# Designing a minibinder for a DUF2442 protein

How do you grip a surface that puts carboxylates right beside oily side chains? Nonpolar groups gain from being buried, while charged groups pay for losing their water. Our target, a bacterial DUF2442 domain-containing protein, poses that problem for a minibinder of 90 residues. Every structure and every verdict here comes from computation, with no affinity measured.

The target sequence: MPSLVAVSALPSYYLQVSYEDGTTGKVNLSHLVGQGVFSAWQDVSFFNQVKVGEFGELTWGQGIDLCPDALYLQLTGKSPEEVFPGSSLNSHA

The starting binder, our first lead: SLPPPPSRRTLRALKEAILDFARAHPSYFLDGKFKEMFLRLLDEGDYIGVARFVKVFPNENRFILRVIIDETEDEDLREYAEALLEYINQ

The two are predicted to dock like this:
Amino acid sequence: MPSLVAVSALPSYYLQVSYEDGTTGKVNLSHLVGQGVFSAWQDVSFFNQVKVGEFGELTWGQGIDLCPDALYLQLTGKSPEEVFPGSSLNSHA
Amino acid sequence: SLPPPPSRRTLRALKEAILDFARAHPSYFLDGKFKEMFLRLLDEGDYIGVARFVKVFPNENRFILRVIIDETEDEDLREYAEALLEYINQ
Repeated sequence: MPSLVAVSALPSYYLQVSYEDGTTGKVNLSHLVGQGVFSAWQDVSFFNQVKVGEFGELTWGQGIDLCPDALYLQLTGKSPEEVFPGSSLNSHA
Repeated sequence: SLPPPPSRRTLRALKEAILDFARAHPSYFLDGKFKEMFLRLLDEGDYIGVARFVKVFPNENRFILRVIIDETEDEDLREYAEALLEYINQ
């Protein structure tokens, strides 16, 4: 799976993301705002501080983060099962 | 090379640590598919599948494993998570 190389905040709780294979896109997070830990995003200056973390994660700090592989699959219209098909389909107990 | 085979107890400890991670990082597993896949492999005792899963999705699992390594008091779990992280980086 390609690595996340850049992230920036856009208006209305969108993110612009870029991956090392040249894949780019926008992710809508507006449906999460105000729910639980995402109430922190009501401070837009905090939401705008999103970054690529030390271990490649997409993060705001304070335990608020996103999986880069999940976002990549969402942007490319793939499911995790398409990338990892051997976990359950070939099991013969 | 693959990590040394873990005990069933260590696999159960990893499952509990992933559930703790998911509660502490509720945004991380967007649609929950990765969490479900990881937990299923652990429930089945499929440690070869666990190693393959973390290698195929390294950008998800590097962070999870780092958090577990830093937070766990279970030496067997820490050792196994460190081995998985090393395997990702091969």

Mutations always refer to the binder, and each design is built on the current lead and compared with it.

## Around the target's P80 and F84

We begin with F34L+L41F+F57E. F34, in helix 2, lies against target C67, D69, A70, L73 and P80. L41 touches target F84, and the loop residue F57 meets target M1, D69, P80, V83 and F84. Under these mutations, predicted affinity moves sharply downward, and no reliable complex emerges. Replacing a ring with a carboxylate beside target D69 is a plausible cause.

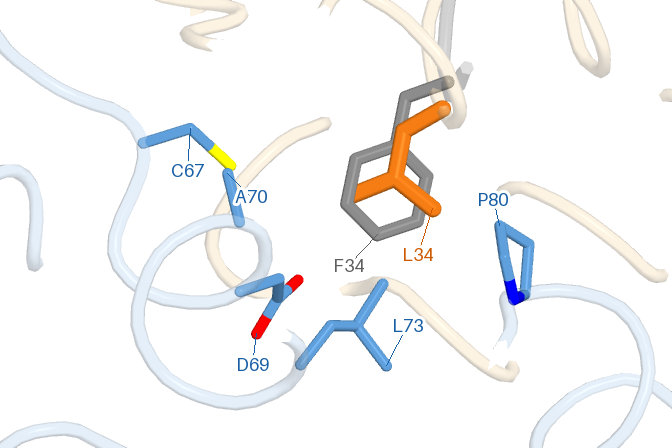
F34L beside target C67, D69, A70, L73 and P80, with the old side chain gray, the new one orange and target residues blue. Only one of the repeated predictions is pictured each time, with dashes for its possible hydrogen bonds; some don't hold up in repeat predictions, and the text doesn't count them.

L41A+F57W+R66M revisits L41 and F57 and adds R66, which rests on target F55 from helix 4. Where these are made, predicted affinity slips a long way. A41 loses contact, M66 keeps it, and W57 misses target V83. The binder's N59 also loosens from target P68 and D69, so the larger ring may displace its neighbor.

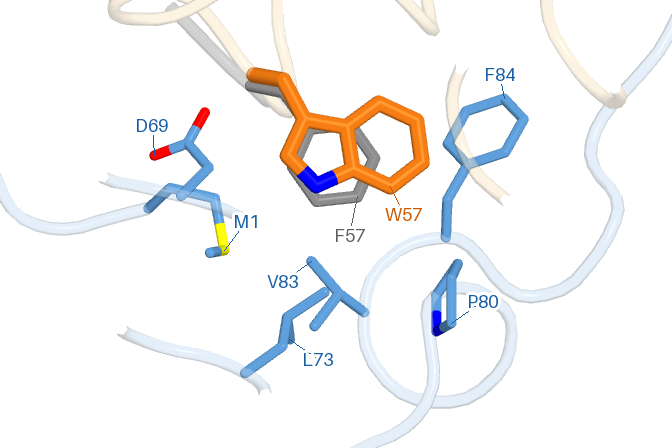
F57W with target M1, D69, P80, V83 and F84.

Now take Y28F+F63T. The loop residue Y28 pairs its backbone with target D65 and C67, while F63, in helix 4, covers target F55, E57 and D65. Predicted affinity following this pair turns out lower. F28 loses the backbone bond to D65, and T63 reaches only F55, so thinner coverage of this edge may be the cost.

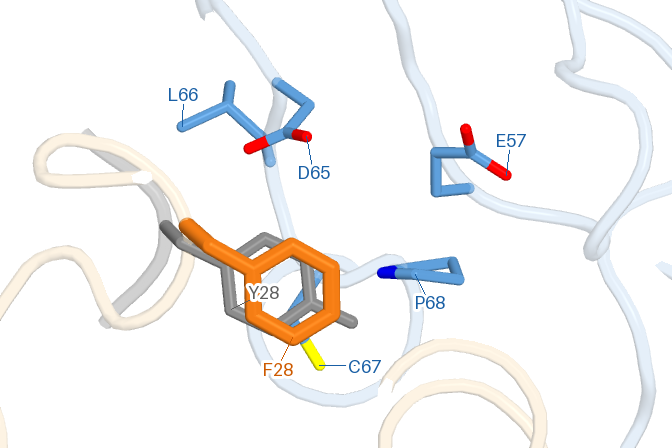
Y28F near target D65, L66 and C67.

F34I+L41F returns to the helix 2 residues on target P80 and F84. With these mutations, the complex is predicted to form about as readily, and the lead stays. I34 keeps the old contacts except target C67, and F41 still meets F84. Position 34 apparently needs no ring.

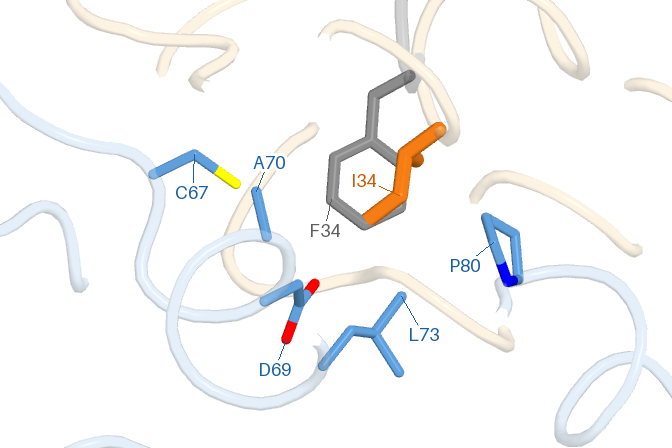
F34I with target C67, D69, A70, L73 and P80.

In A24K+V56P, A24 only grazes target G63, and V56, in helix 3, leans on target F84. Introducing the pair lowers predicted binding. K24 remains peripheral, while P56 merely brushes the target and the binder's R52 leaves F84. Proline, which lacks a backbone NH, may distort this helix end.

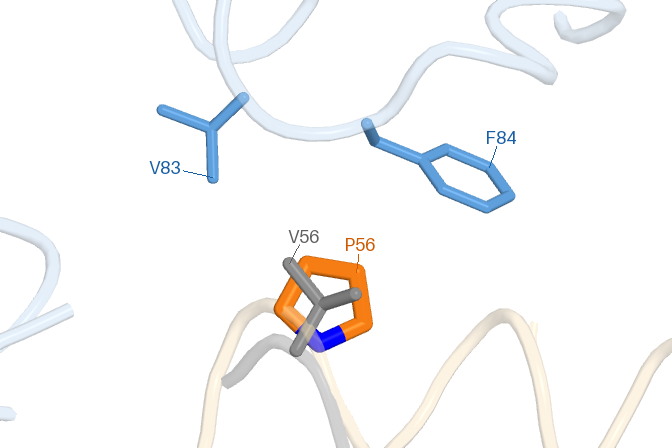
V56P beside target V83 and F84.

## The acidic patch and its borders

F34Y+F63Y adds hydroxyls to the rings over target A70 and F55. The predicted change in binding is a decrease. Y34 hydrogen-bonds to the backbone of target D69 and A70, and Y63 to target D65, but the binder's N59 loses contacts and its E60 sits close to the like-charged D69. The new bonds may not repay those costs.

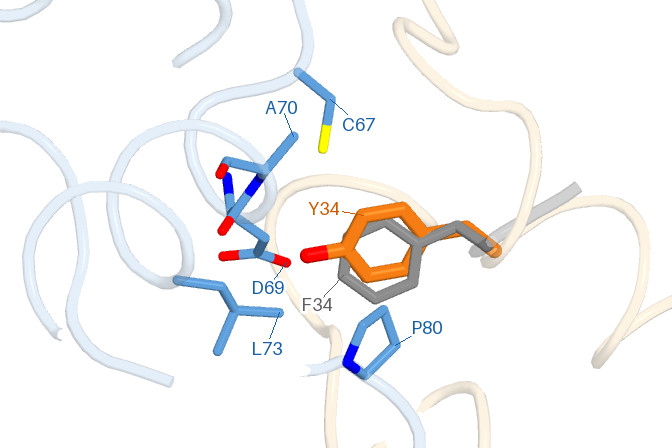
F34Y with target D69, A70, L73 and P80.

H25F+F57Q changes a loop histidine that hydrogen-bonds to target D65, along with the ring between target M1 and F84. Under this pair, predicted affinity drops steeply, leaving no dependable pose. Either the lost hydrogen bond or the lost nonpolar packing could be responsible.

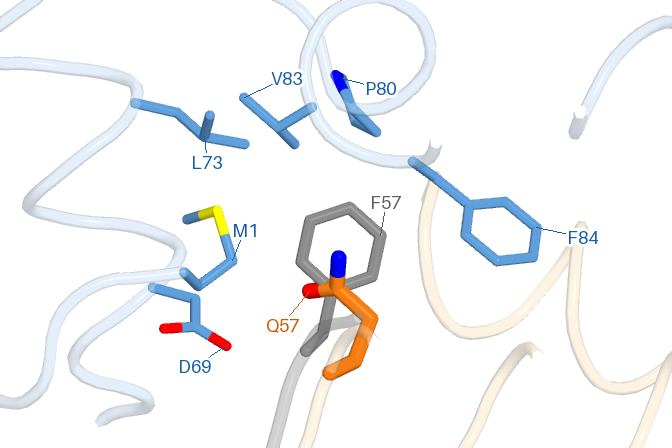
F57Q with target M1, D69, P80, V83 and F84.

Next comes I48E+V56R+R66H. I48 has no lasting target contact, V56 touches target F84, and R66 touches target F55. Where these are made, predicted affinity climbs, and this becomes the current lead. E48 stays clear of the target, and H66 keeps F55. R56 retains F84 and adds a hydrogen bond to the backbone of target V83. That combination of packing and polar reach may help, though we cannot separate the mutations.

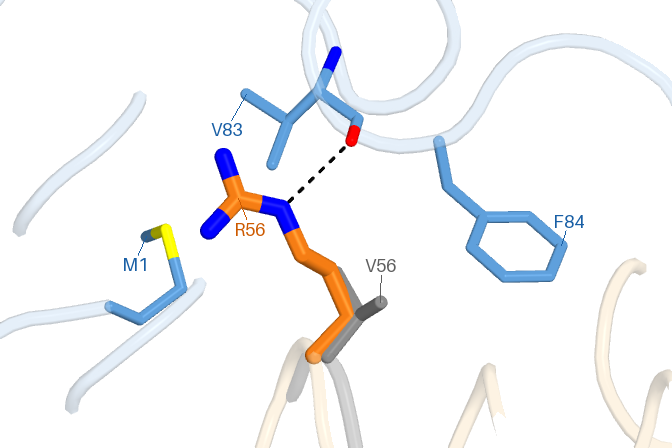
V56R with target M1, V83 and F84.

Consider E44R+H66F. E44, in helix 2, hydrogen-bonds to target S87, and H66 rests on target F55. Predicted affinity following these mutations turns out lower. R44 only skims target G86, S87 and L89, and F66 stays on F55 while the binder's F63 leaves target D65. The missing serine bond may contribute.

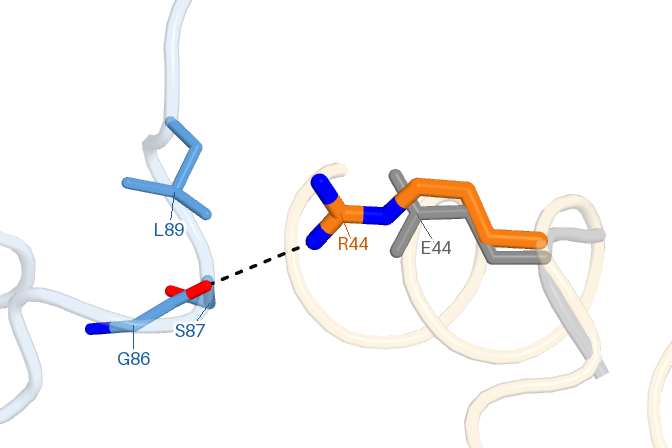
E44R near target G86, S87 and L89.

M37L+F63K+H66K alters M37, which spans target P80 and F84 from helix 2, and both helix 4 residues on target F55. If the binder undergoes these mutations, the complex is predicted to form far less readily. L37 loses P80 and K66 keeps F55, while K63 makes salt bridges to target E57 and D65. Those attractive contacts leave so large a loss unexplained.

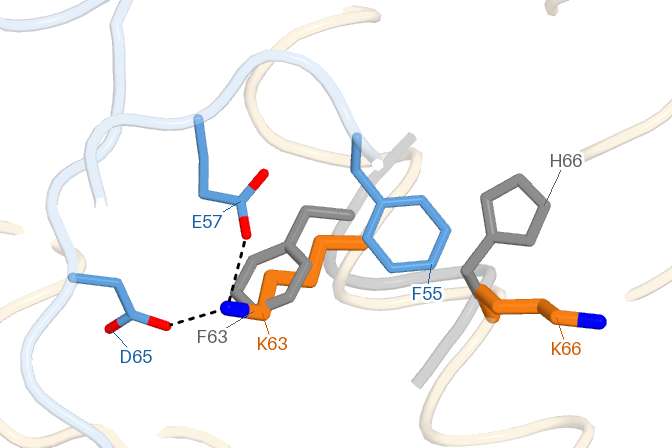
F63K and H66K with target F55, E57 and D65.

F34R+R56A replaces the ring on target D69, A70, L73 and P80, and the arginine bonded to target V83. Introducing them greatly lowers predicted binding, and no convincing pose survives. A bulky cation may fit poorly at 34, and alanine cannot supply arginine's side-chain hydrogen bond.

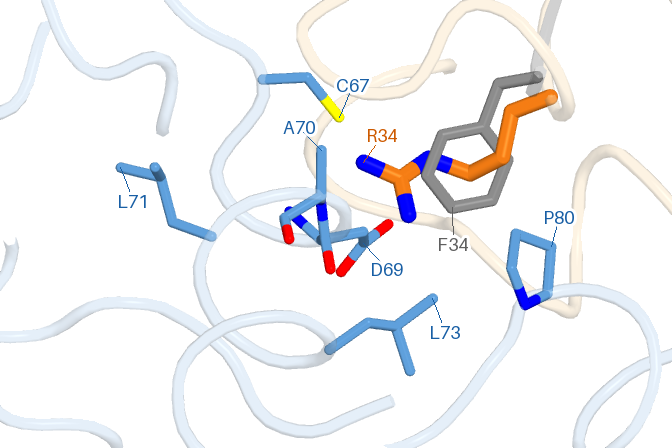
F34R laid onto the earlier design's pose, near target D69, A70, L73 and P80.

For F57Y+H66V, recall that F57 now contacts target M1, D69, V83 and F84, and H66 target F55. The prediction is a large decrease in binding. Y57 keeps those partners and bonds to the backbone of target P80, V66 stays on F55, and the binder's L41 leaves F84. These contacts explain little, but every design replacing F57 has fared badly.

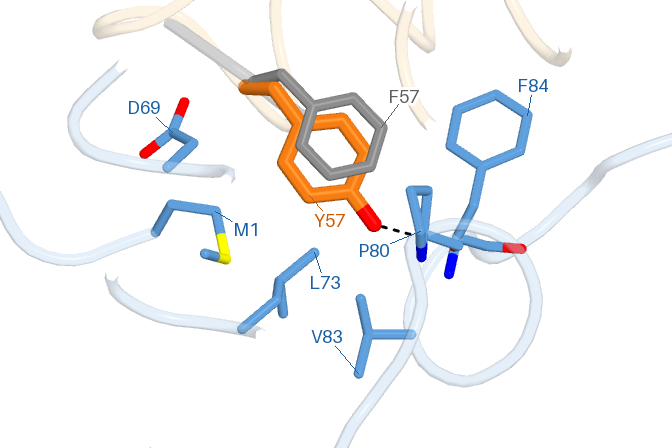
F57Y with target M1, D69, P80, V83 and F84.

## Around the target's C67 and D69

F34E+E60L changes the ring beside target D69 and a helix 4 glutamate that touches target C67 and bonds to D69 through its backbone. Under this pair, predicted affinity moves upward, giving us a new lead. E34 touches only target P80, while L60 preserves the glutamate's contacts. Removing a negative charge near D69 plausibly outweighs the packing lost at 34, although neither mutation is tested alone.

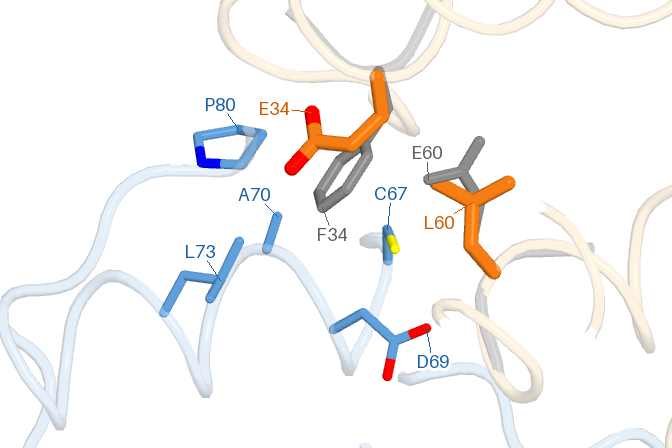
F34E and E60L with target C67, D69, A70, L73 and P80.

Now Y28D+N59Q. Y28 lies along target D65, L66 and C67, and N59, in helix 4, hydrogen-bonds to target P2, S3 and D69. Where these are made, predicted affinity falls heavily, with no trustworthy complex. Aspartate may repel target D65, and glutamine may be too long for the asparagine's network.

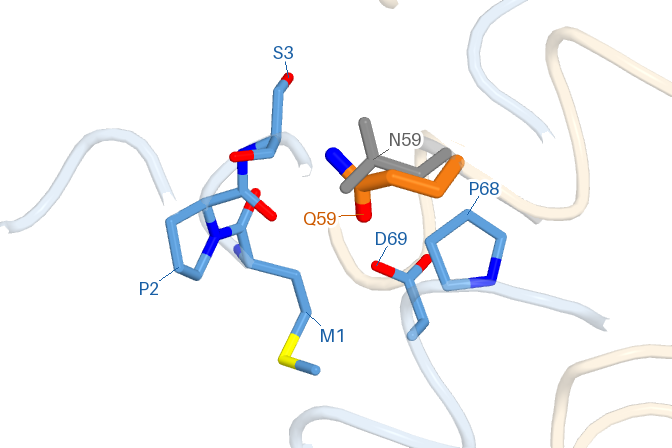
N59Q laid onto the earlier design's pose, near target P2, S3, P68 and D69.

In E34L+F63K, we change the glutamate touching target P80 and the ring on target F55, E57 and D65. Predicted affinity following this pair turns out higher, and it becomes the current lead. L34 recovers target D69, A70 and L73, and K63 forms salt bridges with E57 and D65. Restored packing and complementary charge probably help. Both residues appeared earlier in much poorer designs, so their companions evidently matter.

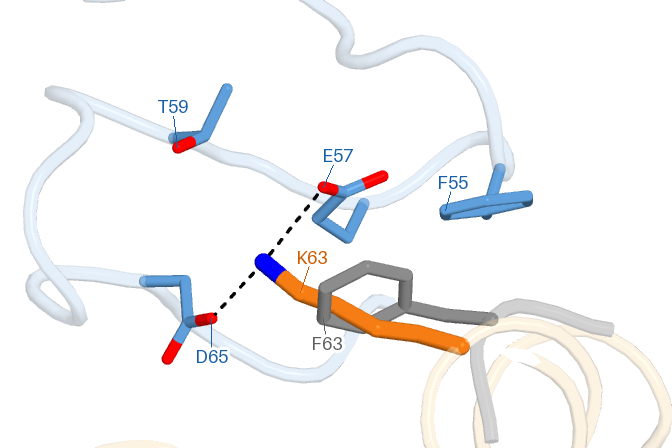
F63K with target F55, E57 and D65.

## The first loop and the helices beside it

S27F+L34F changes a loop serine, which touches target F38 and bonds to the backbone of target D65, and the leucine on target A70 and L73. With these mutations, the complex is predicted to form less readily. F34 matches leucine's contacts. F27 reaches target Q35, V37 and F38 but gives up the hydrogen bond, perhaps a poor trade.

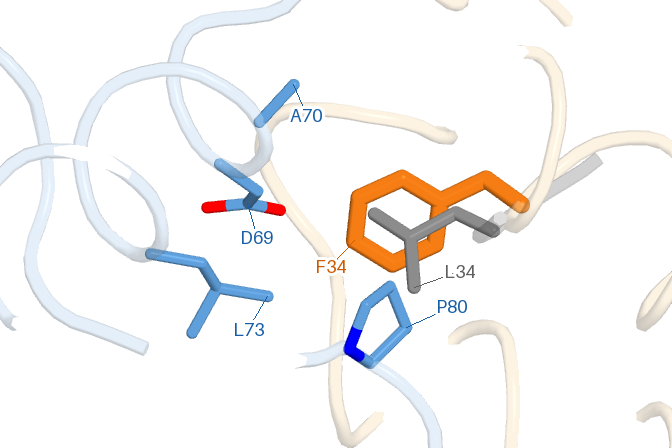
L34F with target D69, A70, L73 and P80.

M37A+E79A trims M37, now on target P80, E81 and F84, and E79, a helix 5 residue without a stable target contact. Introducing them leaves predicted binding essentially intact, so we keep the lead. A37 touches target L89 instead, and the loop around binder Y28 gains contacts. Either methionine contributes little or those gains compensate.

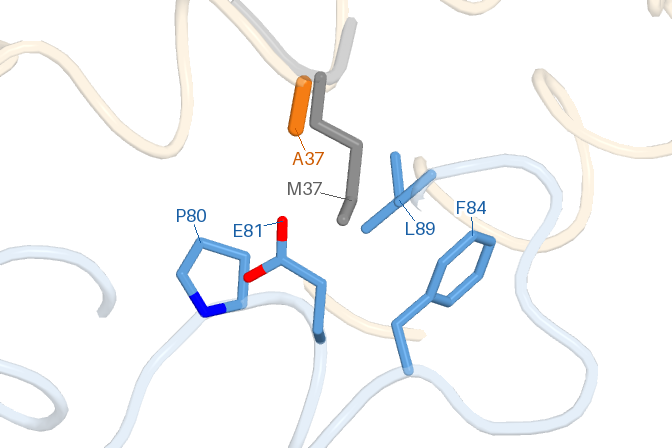
M37A with target P80, E81, F84 and L89.

Take S27T+R56L+N59T. S27 bonds to the backbone of target D65, R56 to that of target M1 and V83, and N59 to target P2, S3 and D69. The predicted change in binding is a steep decrease. T27 keeps serine's contacts, but L56 and T59 only pack, the latter against target G56 and P68. Losing their hydrogen bonds is the likely cause.

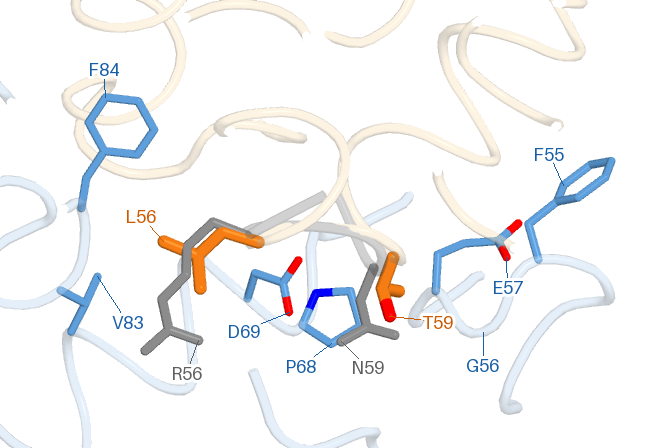
N59T and R56L with target G56, P68, D69, V83 and F84.

L30F+L60V alters a loop leucine on target A70 and L71, and the leucine on target C67. Under this pair, predicted affinity moves far downward. F30 spreads onto more of the target, including L29, H31 and Q74. V60 keeps its contacts, but the binder's N59 loses its backbone bond to target D69. The larger ring or the branched valine may shift that region.

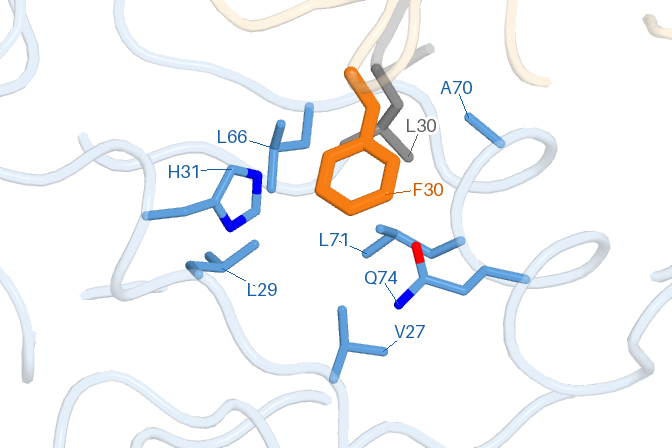
L30F with target L29, H31, L66, A70, L71 and Q74.

## What this surface asks for

The best design is the lead obtained with E34L+F63K. Relative to the start it carries F34L+I48E+V56R+E60L+F63K+R66H, and it is predicted to bind far better, with a confidently modelled interface.

Its sequence: SLPPPPSRRTLRALKEAILDFARAHPSYFLDGKLKEMFLRLLDEGDYEGVARFVKRFPNLNRKILHVIIDETEDEDLREYAEALLEYINQ

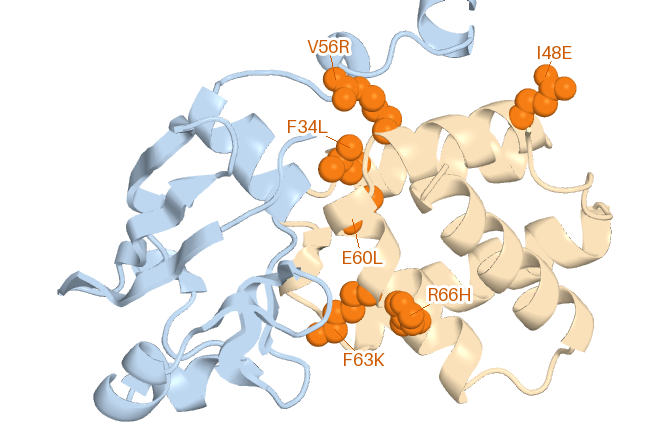
The whole final complex, with the target pale blue, the binder pale orange and side chains that differ from the start as orange spheres.

Because mutations always come in groups, our lessons about single positions are inferences. The predictions favor keeping the binder's F57 against target M1, V83 and F84, and its N59 bonded to target S3 and D69. They favor the binder's H25, S27 and Y28 along target D65 to C67, and leucines at 30 and 34 over target A70, although 34 tolerates several side chains.

Near the target's acids, they favor a neutral leucine at binder position 60 and, in this setting, lysine at 63 between target E57 and D65. Arginine at 56 offers both packing and a hydrogen bond, and histidine suits 66 on target F55. Binder position 37 seems forgiving.

The predictions argue against replacing F57 or N59, placing proline at 56, or putting acids at 28, 57 or 60. They also caution against adding bulk or hydrogen bonds for their own sake, since several designs gain contacts and still lose predicted affinity.